The target is bacterial 6,7-dimethyl-8-ribityllumazine synthase.

Target sequence: MILIVAAQFDKSGNDVIEGLIASAIIVLESHKMSYKLVRVPGAVEIPIAVQRCVYADPKIDAVIALGCVIKGESDHYELVTQSVTQGLTALALKLDLPVVQGVLACHNAGQATDRISLGDEFAQTALALLETLPPRTR

Starting nanobody, numbered sequentially rather than by an antibody scheme: QVQLQESGGGLVQAGGSLRLSCAASGTLSPMAYVGWYRQAPGKERELVAGITRDGDIIYADSVKSRFTISRDNAKNTVYLQMNSLKPEDTAVYYCAAVSPKEDPSLYWGQGTQVTVSS

Predicted complex (target, then binder):
Amino acid sequence: MILIVAAQFDKSGNDVIEGLIASAIIVLESHKMSYKLVRVPGAVEIPIAVQRCVYADPKIDAVIALGCVIKGESDHYELVTQSVTQGLTALALKLDLPVVQGVLACHNAGQATDRISLGDEFAQTALALLETLPPRTR
Amino acid sequence: QVQLQESGGGLVQAGGSLRLSCAASGTLSPMAYVGWYRQAPGKERELVAGITRDGDIIYADSVKSRFTISRDNAKNTVYLQMNSLKPEDTAVYYCAAVSPKEDPSLYWGQGTQVTVSS
């Protein structure tokens, strides 16, 4: 089972994240992969949500983290993008579990909109990792 | 249970136009993100166009400048205007929407056939 953890974007960013979610789910369904979707208020909350969900559910084999952080719409762009990236990398190694980092770091809203379909590629990456990597020893 | 209805498909000659509609019913109102997807025989389902609640738009490269997506929030409907149609556009067209509710789910329409004759 794949866990999707998706961050809401405060301004108009909800709409981009919903597109990322849709793109990812379509790929997972077409490959008959079961999934669970969890939403969090912001990108900074993704790492703790991943940790809690993985500890609570041993059926989770991989995670897709989805979010959108736009420079100029986020007062803490560099802090948020850095915190999320570092937190997710640390969690992937700590949990011995694939975590696909699909938190978009964009300079403007147009870049975010142009990337709505990347949810497809993130889901394909998660599926590829599950197929390519040896099973977890747990 | 179907909460999205596509309409407006049909047979058209190459170079012609069609307008597809995707209307949400019941509890799937208002729609947040809505995407149009298509599936030709023997191919994977692919994104055609998407529109956010705020009106931000994405198009697949293959339809850019020929197709126009729009929404009418008062009617809870999303439209796909398809101009300069090519035989390669022949497919079943589906709309998909993510619910704005706390229990997120992806909703699909039943699909509408578009056939472009050469």
């Amino acid at each position: 089972m794949i866990l999707i953890v998706a961050a809401q974007f405060d301004k108009s960013g909800n709409d981009v994240i919903e597109g990322l979610i849709a793109s990812a789910i379509i790929v997972l369904e077409s490959h008959k992969m079961s999934y669970k979707l969890v939403r969090v208020p912001g990108a900074v909350e993704i790492p703790i949500a991943v940790q809690r969900c993985v500890y609570a559910d041993p059926k989770i084999d991989a995670v897709i983290a989805l979010g959108c952080v736009i420079k100029g719409e986020s007062d803490h762009y560099e802090l948020v993008t850095q915190s999320v990236t570092q937190g997710l990398t640390a969690l992937a190694l700590k949990l011995d579990l694939p975590v696909v980092q699909g938190v978009l770091a964009c300079h403007n809203a147009g870049q975010a909109t142009d990337r709505i379909s990347l949810g497809d590629e993130f889901a394909q990456t998660a599926l590829a990792l599950l197929e390519t990597l040896p099973p977890r020893t747990r | 249970q179907v909460q999205l209805q596509e309409s407006g498909g049909g047979l058209v000659q190459a170079g012609g136009s069609l307008r597809l509609s995707c209307a949400a019913s019941g509890t799937l109102s208002p729609m947040a993100y809505v995407g149009w997807y298509r599936q030709a025989p023997g191919k994977e389902r692919e994104l055609v166009a998407g529109i956010t609640r705020d009106g931000d738009i994405i198009y697949a490269d293959s339809v850019k400048s020929r197709f126009t997506i729009s929404r009418d929030n008062a009617k809870n409907t999303v439209y796909l205007q398809m101009n300069s149609l090519k035989p390669e556009d022949t497919a079943v067209y589906y709309c998909a929407a993510v619910s704005p509710k706390e229990d997120p789910s992806l909703y699909w329409g039943q699909g509408t056939q578009v056939t472009v004759s050469s």

Every structure and every effect on binding described here is a computed prediction, not a measurement.

Q: The first step replaces Y with S at position 33, in the binder's CDR1. Y33 rests against target residues E18, G19, A22 and I116. Does this replacement strengthen or weaken the modelled complex?

A: It weakens it, and the starting design remains the parent sequence. The variant cannot be placed reliably on the target, so its contacts are unknown. Serine is probably too small to cover the surface under the tyrosine ring.

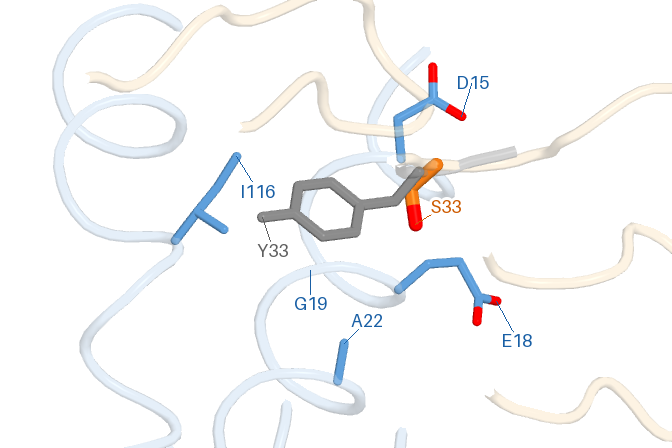
Y to S at position 33, overlaid on the parent pose, with the old side chain gray, the new one orange and target residues D15, E18, G19, A22 and I116 blue. Throughout, dashed lines are the polar contacts of just the one model drawn; a bond that most other predictions lack is treated as absent in the text.

Q: The next replacement is Y to E at position 33, exchanging the same ring beside the target's E18, G19, A22 and I116. Is the variant expected to be a stronger binder than the parent sequence, or a weaker one?

A: A weaker one, so Y33 stays. No dependable binding arrangement emerges. Like serine, glutamate lacks the ring that seems to fit here, and its negative charge may also sit poorly near the target's E18.

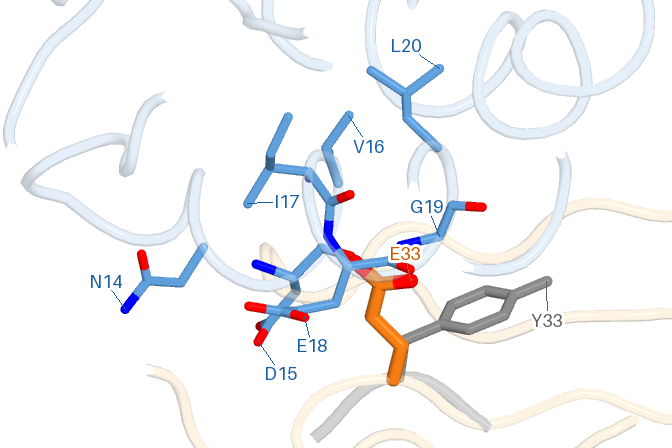
Y to E at position 33, overlaid on the parent pose, with target residues N14 through L20.

Q: In CDR2, the binder's R53 has a backbone hydrogen bond with the target's D15. Is R to E at position 53 predicted to strengthen or weaken binding?

A: It is predicted to weaken it, and is dropped. Where the variant sits is uncertain. Losing a positive charge near the target's acidic D15 is a plausible cause, and adding a negative one could compound it.

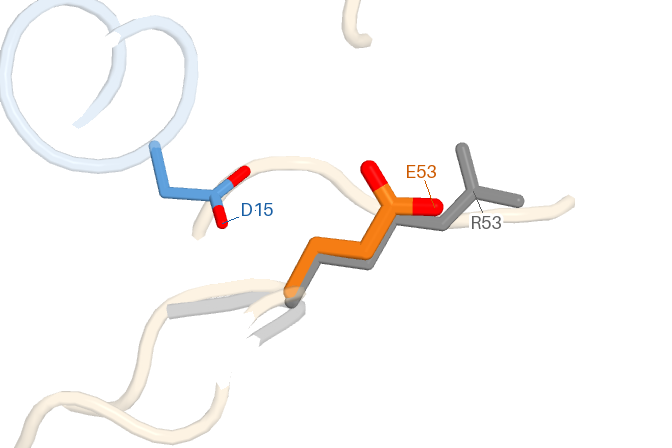
R to E at position 53, overlaid on the parent pose, with target residue D15.

Q: A32, in CDR1, only grazes the target's D15 and E18. Does A to H at position 32 strengthen or weaken the computed complex?

A: It weakens it, and alanine is kept. The prediction settles on no trustworthy pose. There may be too little room for a histidine ring, either against the target or within the loop.

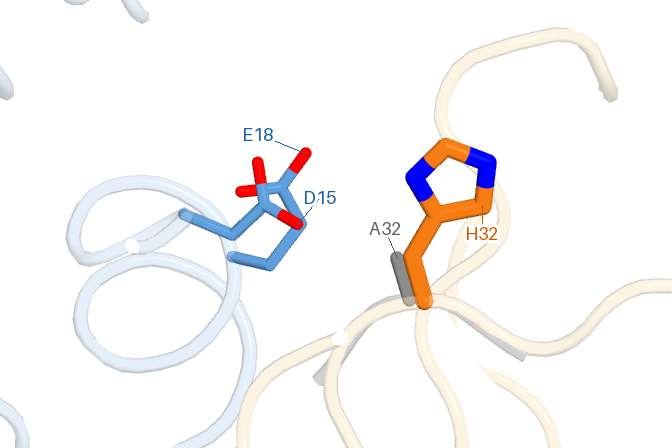
A to H at position 32, with target residues D15 and E18.

Q: P104, in CDR3, has no consistent contact with the target. Should P to M at position 104 give a stronger predicted binder or a weaker one?

A: A weaker one, with no reliable placement, so the parent sequence stands. Contacts do not explain this. Proline restricts the backbone and may help hold CDR3 in shape.

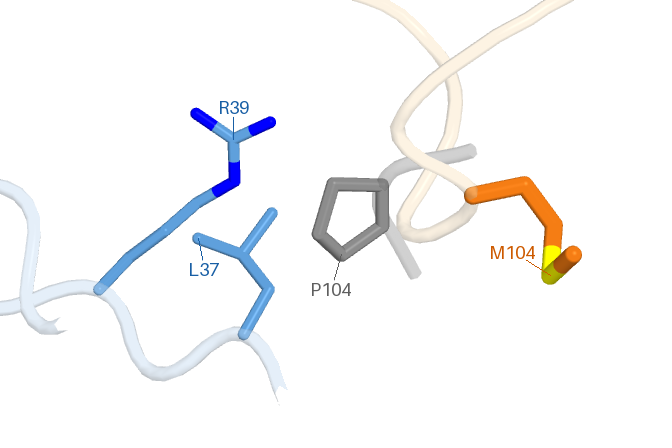
P to M at position 104, with target residues L37 and R39.

Q: This step returns to the binder's R53, with its backbone hydrogen bond to the target's D15. Is R to S at position 53 predicted to strengthen or weaken binding?

A: It is predicted to weaken it, and arginine stays. The pose is again unresolved. Since neutral serine also does worse, repulsion from glutamate cannot be the whole story at this position. Arginine itself seems to contribute, perhaps through its charge or its effect on the loop.

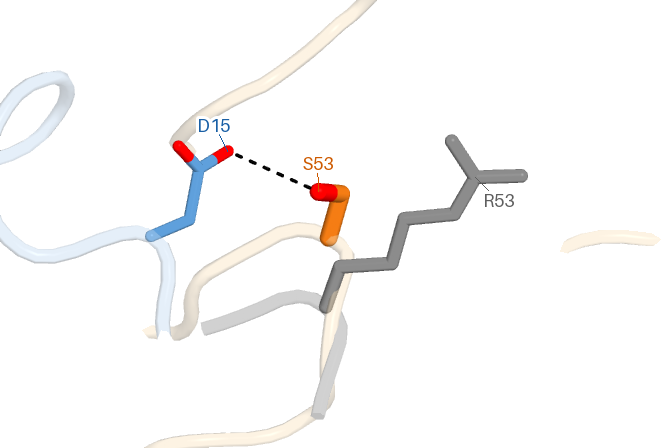
R to S at position 53, with target residue D15.

Q: D56, in CDR2, lies against the target's T113. Does D to S at position 56 strengthen or weaken the modelled complex?

A: It does neither, and is not carried forward. S56 still meets the target's T113, which suggests that this contact needs no charge. The backbone hydrogen bond between the binder's R53 and the target's D15 disappears at no evident cost, so that bond probably does not account for the preference for arginine.

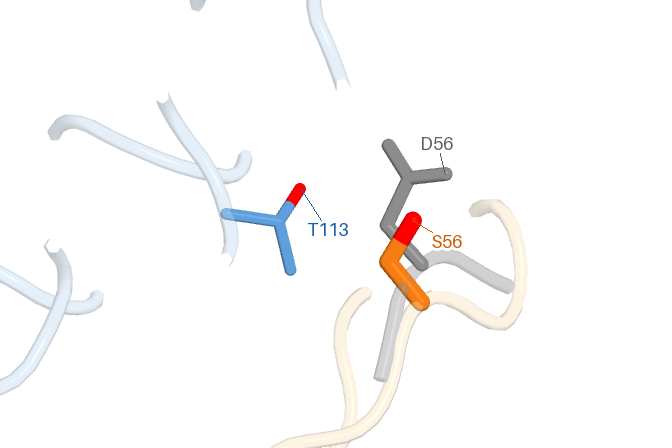
D to S at position 56, with target residue T113.

Q: I58, also in CDR2, sits against the target's D114 and I116. Which better describes the variant with I to D at position 58: a stronger predicted binder than the parent sequence, or a weaker one?

A: A far stronger one, and it becomes the parent sequence. D58 keeps both contacts, reaches the target's S117, and hydrogen bonds to the backbone of I116 and S117 as well as to the S117 side chain. Loops often leave backbone NH groups free, and a carboxylate can accept hydrogen bonds from them where isoleucine cannot. That likely drives the gain.

The pose also shifts. The binder's Y33 now touches the target's I26 and hydrogen bonds to its S117, which framework residue L47 also meets. The binder's Y33 and V98 leave the target's E18, and its R53 loses the backbone bond to the target's D15.

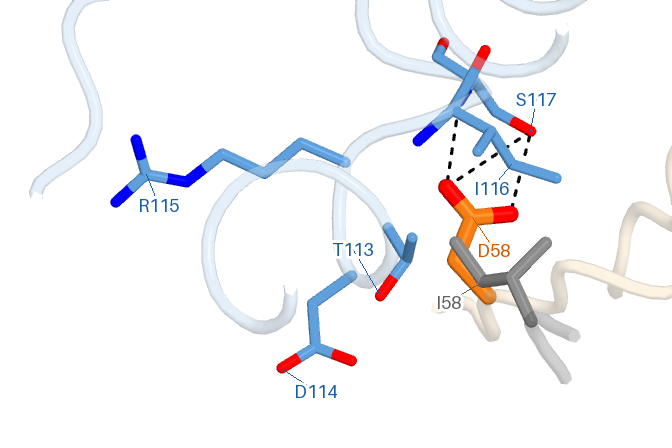
I to D at position 58, with target residues T113 through S117.

Q: In the new parent sequence, the binder's R53 makes only glancing contact with the target's D15. Is R to W at position 53 predicted to strengthen or weaken binding?

A: It is predicted to weaken it greatly, and is discarded. The variant has no convincing pose, and so faint a contact cannot explain the loss. Every replacement tried here removes the positive charge, which may be the common cause, and tryptophan's bulk could also disturb CDR2.

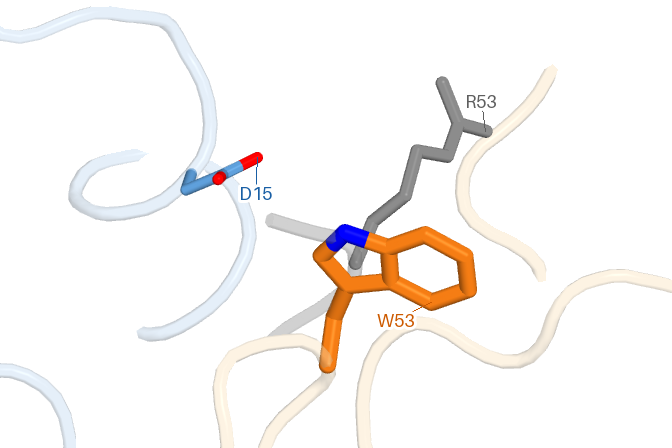
R to W at position 53, with target residue D15.

Q: The binder's Y33 now lies over the target's G19, A22 and I26 and hydrogen bonds to its S117. Does Y to W at position 33 strengthen or weaken the computed complex?

A: It weakens it severely, so tyrosine stays. The binder's placement becomes uncertain. Tryptophan is aromatic, but it is wider and lacks the hydroxyl. Taken with serine and glutamate, this suggests that the site suits tyrosine's particular shape and, in this pose, its hydrogen bond.

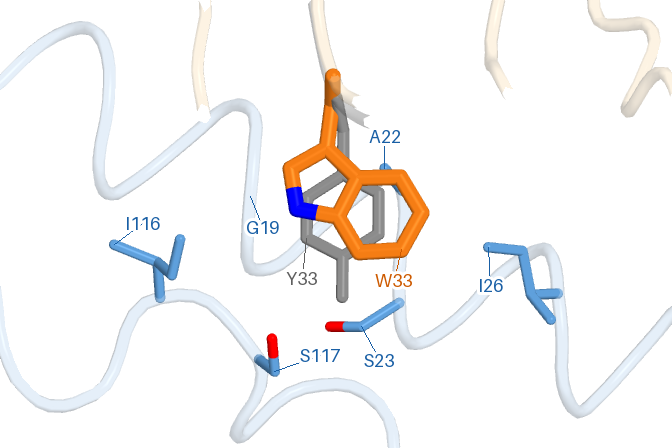
Y to W at position 33, overlaid on the parent pose, with target residues G19, A22, S23, I26, I116 and S117.

Q: The binder's D58 touches the target's D114, I116 and S117, with hydrogen bonds to I116 and S117. Is D to E at position 58 expected to make a stronger binder or a weaker one?

A: A much weaker one, and aspartate is retained. E58 still hydrogen bonds to the same groups, but its packing shrinks to the target's I116. The binder's Y33 loses its contact with the target's I26 and its bond to S117, and the binder's L47 also parts from that serine. The longer side chain probably preserves its own bonds by holding its neighbours away from the target.

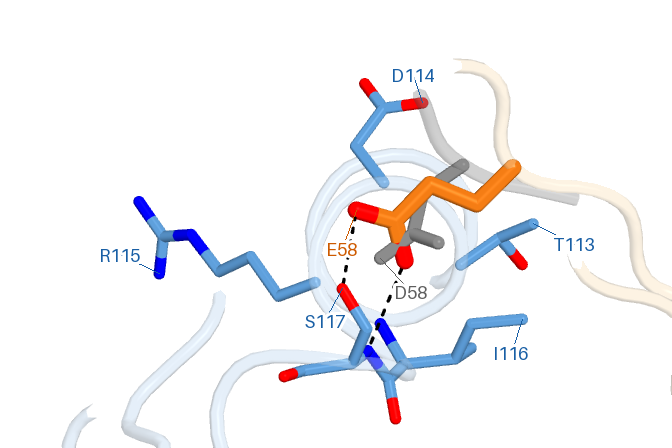
D to E at position 58, with target residues T113 through S117.

Q: V98, in CDR3, nestles against A22 and I26 on a target helix. Is V to I at position 98 predicted to strengthen or weaken binding?

A: It is predicted to weaken it sharply, so valine stays. I98 keeps those contacts and adds the target's I25, while the binder's L47 loses touch with the target's S117. These modest changes hardly explain so large a drop. Possibly the fit is already tight and the extra carbon nudges the binder out of line.

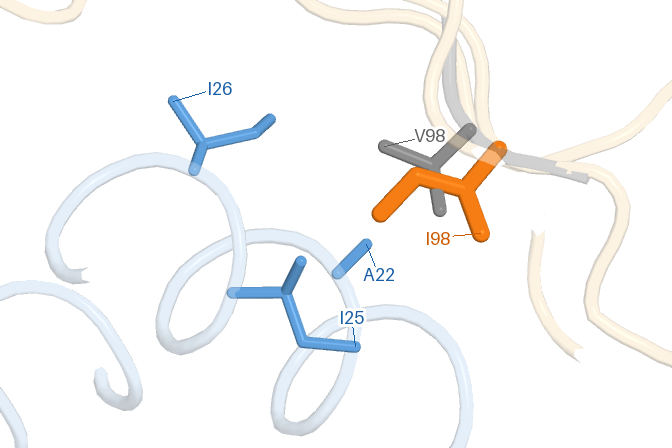
V to I at position 98, with target residues A22, I25 and I26.

Q: This step makes the replacement D to S at position 58, where aspartate touches the target's D114 and hydrogen bonds to its I116 and S117. Does it strengthen or weaken the modelled complex?

A: It weakens it greatly, and D58 remains. No secure pose is found. Serine is uncharged and probably too short to make the same bonds. With isoleucine and glutamate also far behind, the position appears to need both a carboxylate and aspartate's reach.

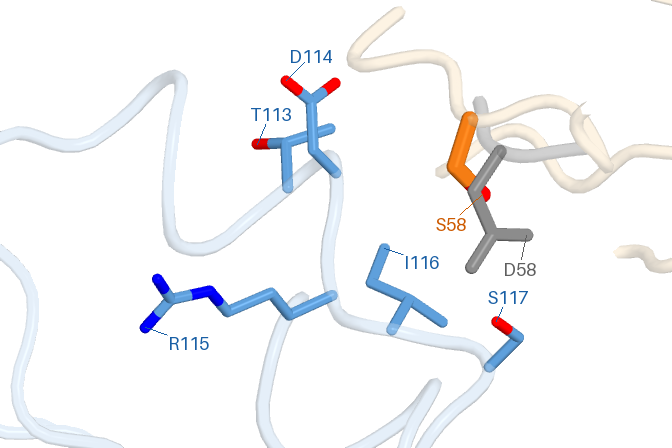
D to S at position 58, with target residues T113 through S117.

Q: L106, in CDR3, leans on the target's I26 and E29. Which describes L to R at position 106: a stronger predicted binder, or a weaker one?

A: A far weaker one, which is set aside. The variant's position on the target is unclear. Arginine could in principle pair with the target's E29, but compact nonpolar contact with its I26 seems to matter more.

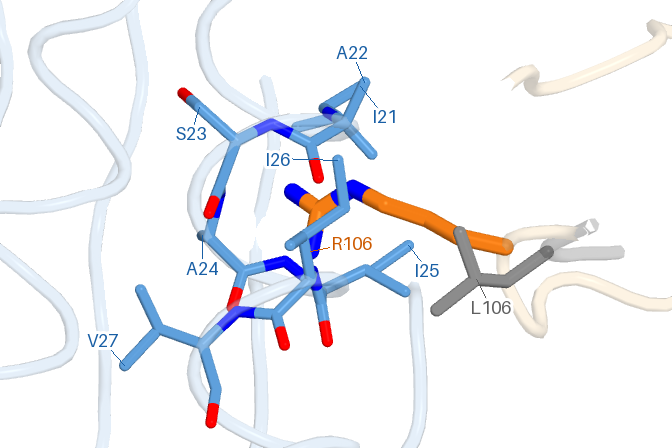
L to R at position 106, overlaid on the parent pose, with target residues I21 through V27.

Q: P100, in CDR3, makes no lasting contact with the target. Is P to L at position 100 predicted to strengthen or weaken binding?

A: It is predicted to strengthen it, and L100 joins D58 in the parent sequence. The leucine reaches the target's E18 and I21, and the binder's P104 now meets the target's Y35. Covering more of the helix with a nonpolar side chain is the likely benefit, and removing the proline may also let CDR3 settle closer.

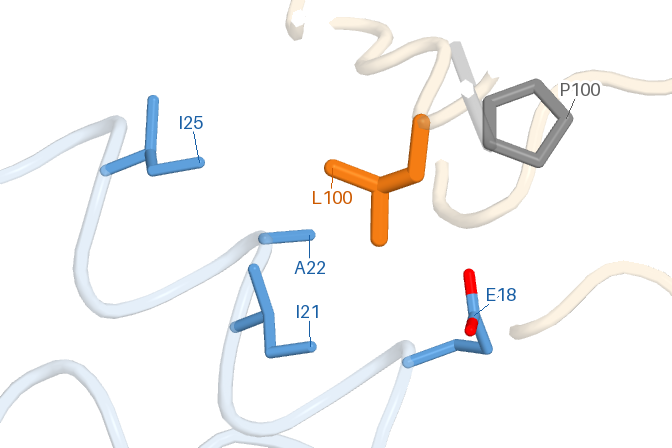
P to L at position 100, with target residues E18, I21, A22 and I25.

Q: I57, in CDR2, only brushes the target's T113, D114 and I116. Does I to T at position 57 strengthen or weaken the computed complex?

A: It strengthens it, and T57 is carried forward with D58 and L100. Threonine touches the same residues just as lightly, so its own contacts do not explain the gain. Elsewhere, the binder's L47 picks up the target's D120. A smaller, more polar neighbour for D58 may subtly adjust how this part of the binder sits.

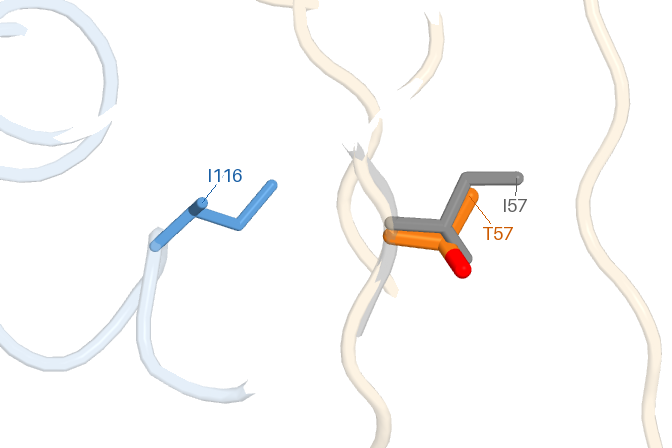
I to T at position 57, with target residue I116.

Q: D54, in CDR2, touches the target's D15 and shares a backbone hydrogen bond with it, bringing their negative charges close. Is D to G at position 54 expected to give a stronger binder or a weaker one?

A: Neither; predicted binding is about equal, and the parent sequence keeps D54. G54 retains the backbone bond but loses both the packing and the close pairing of like charges. These effects may cancel, or the side chain may simply matter little.

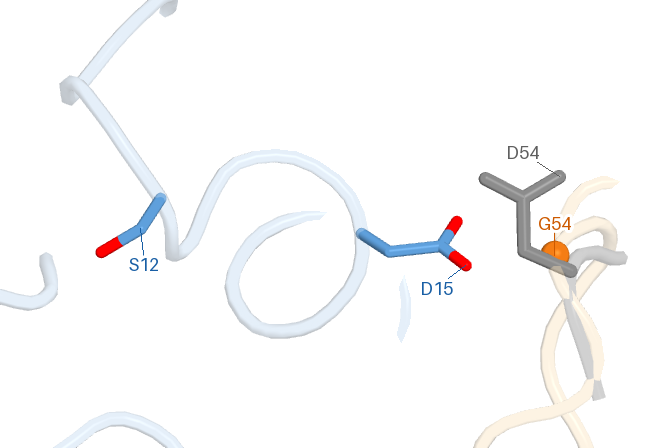
D to G at position 54, with target residues S12 and D15.

Q: The binder's L106 still rests on the target's I26 and E29. Is L to V at position 106 predicted to strengthen or weaken binding?

A: Neither; predicted binding stays about the same, and leucine is kept. V106 touches the same residues. The binder's T52 gains a hydrogen bond to the target's D15, while the binder's Y33 loses contact with the target's G19. Set beside the arginine result, this suggests that nonpolar character counts for more here than exact size.

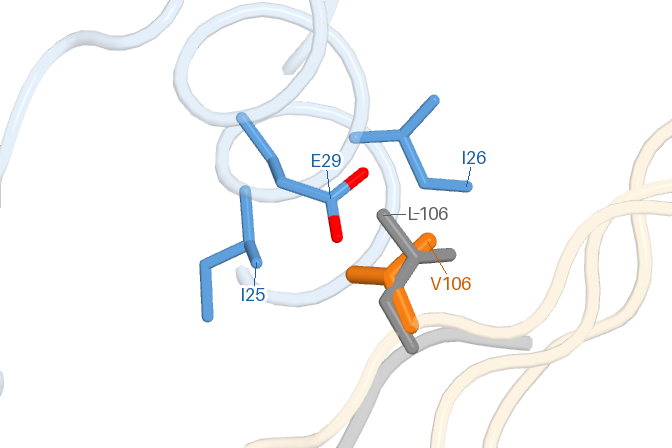
L to V at position 106, with target residues I25, I26 and E29.

The best design overall combines I to T at position 57, I to D at position 58 and P to L at position 100. It is predicted to bind far better than the starting nanobody, and its interface is modelled with confidence.

Final sequence: QVQLQESGGGLVQAGGSLRLSCAASGTLSPMAYVGWYRQAPGKERELVAGITRDGDTDYADSVKSRFTISRDNAKNTVYLQMNSLKPEDTAVYYCAAVSLKEDPSLYWGQGTQVTVSS

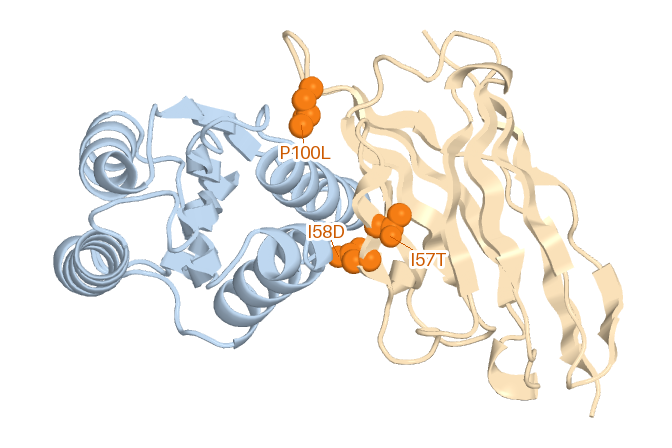
The whole final complex, with the target pale blue, the binder pale orange and the changed side chains T57, D58 and L100 as orange spheres.

Against this target, the predictions favor a binder that pairs precise hydrogen bonding at the I116 and S117 loop with nonpolar cover along the helix from E18 to E29. At the loop they favor aspartate at binder position 58, whose short carboxylate bonds to the target's backbone and S117 side chain, with threonine preferred over isoleucine at position 57. Tyrosine at binder position 33 links the two regions, lying on the target's G19, A22, I26 and I116 while bonding to its S117.

Along the helix, they favor valine at binder position 98, leucine at 100, and leucine or valine at 106. Framework residues Y37 and W108 also touch the target's I26, though neither is varied. The binder's R53, A32 and P104 do better than the alternatives tried, for reasons the contacts leave open, while position 54 tolerates glycine and position 56 serine.

The predictions argue against replacing the binder's Y33 or R53, placing arginine at position 106, or shortening position 58 to serine. They also warn against lengthening side chains that already fit: a single extra carbon at position 58 or 98 brings a large loss in predicted binding.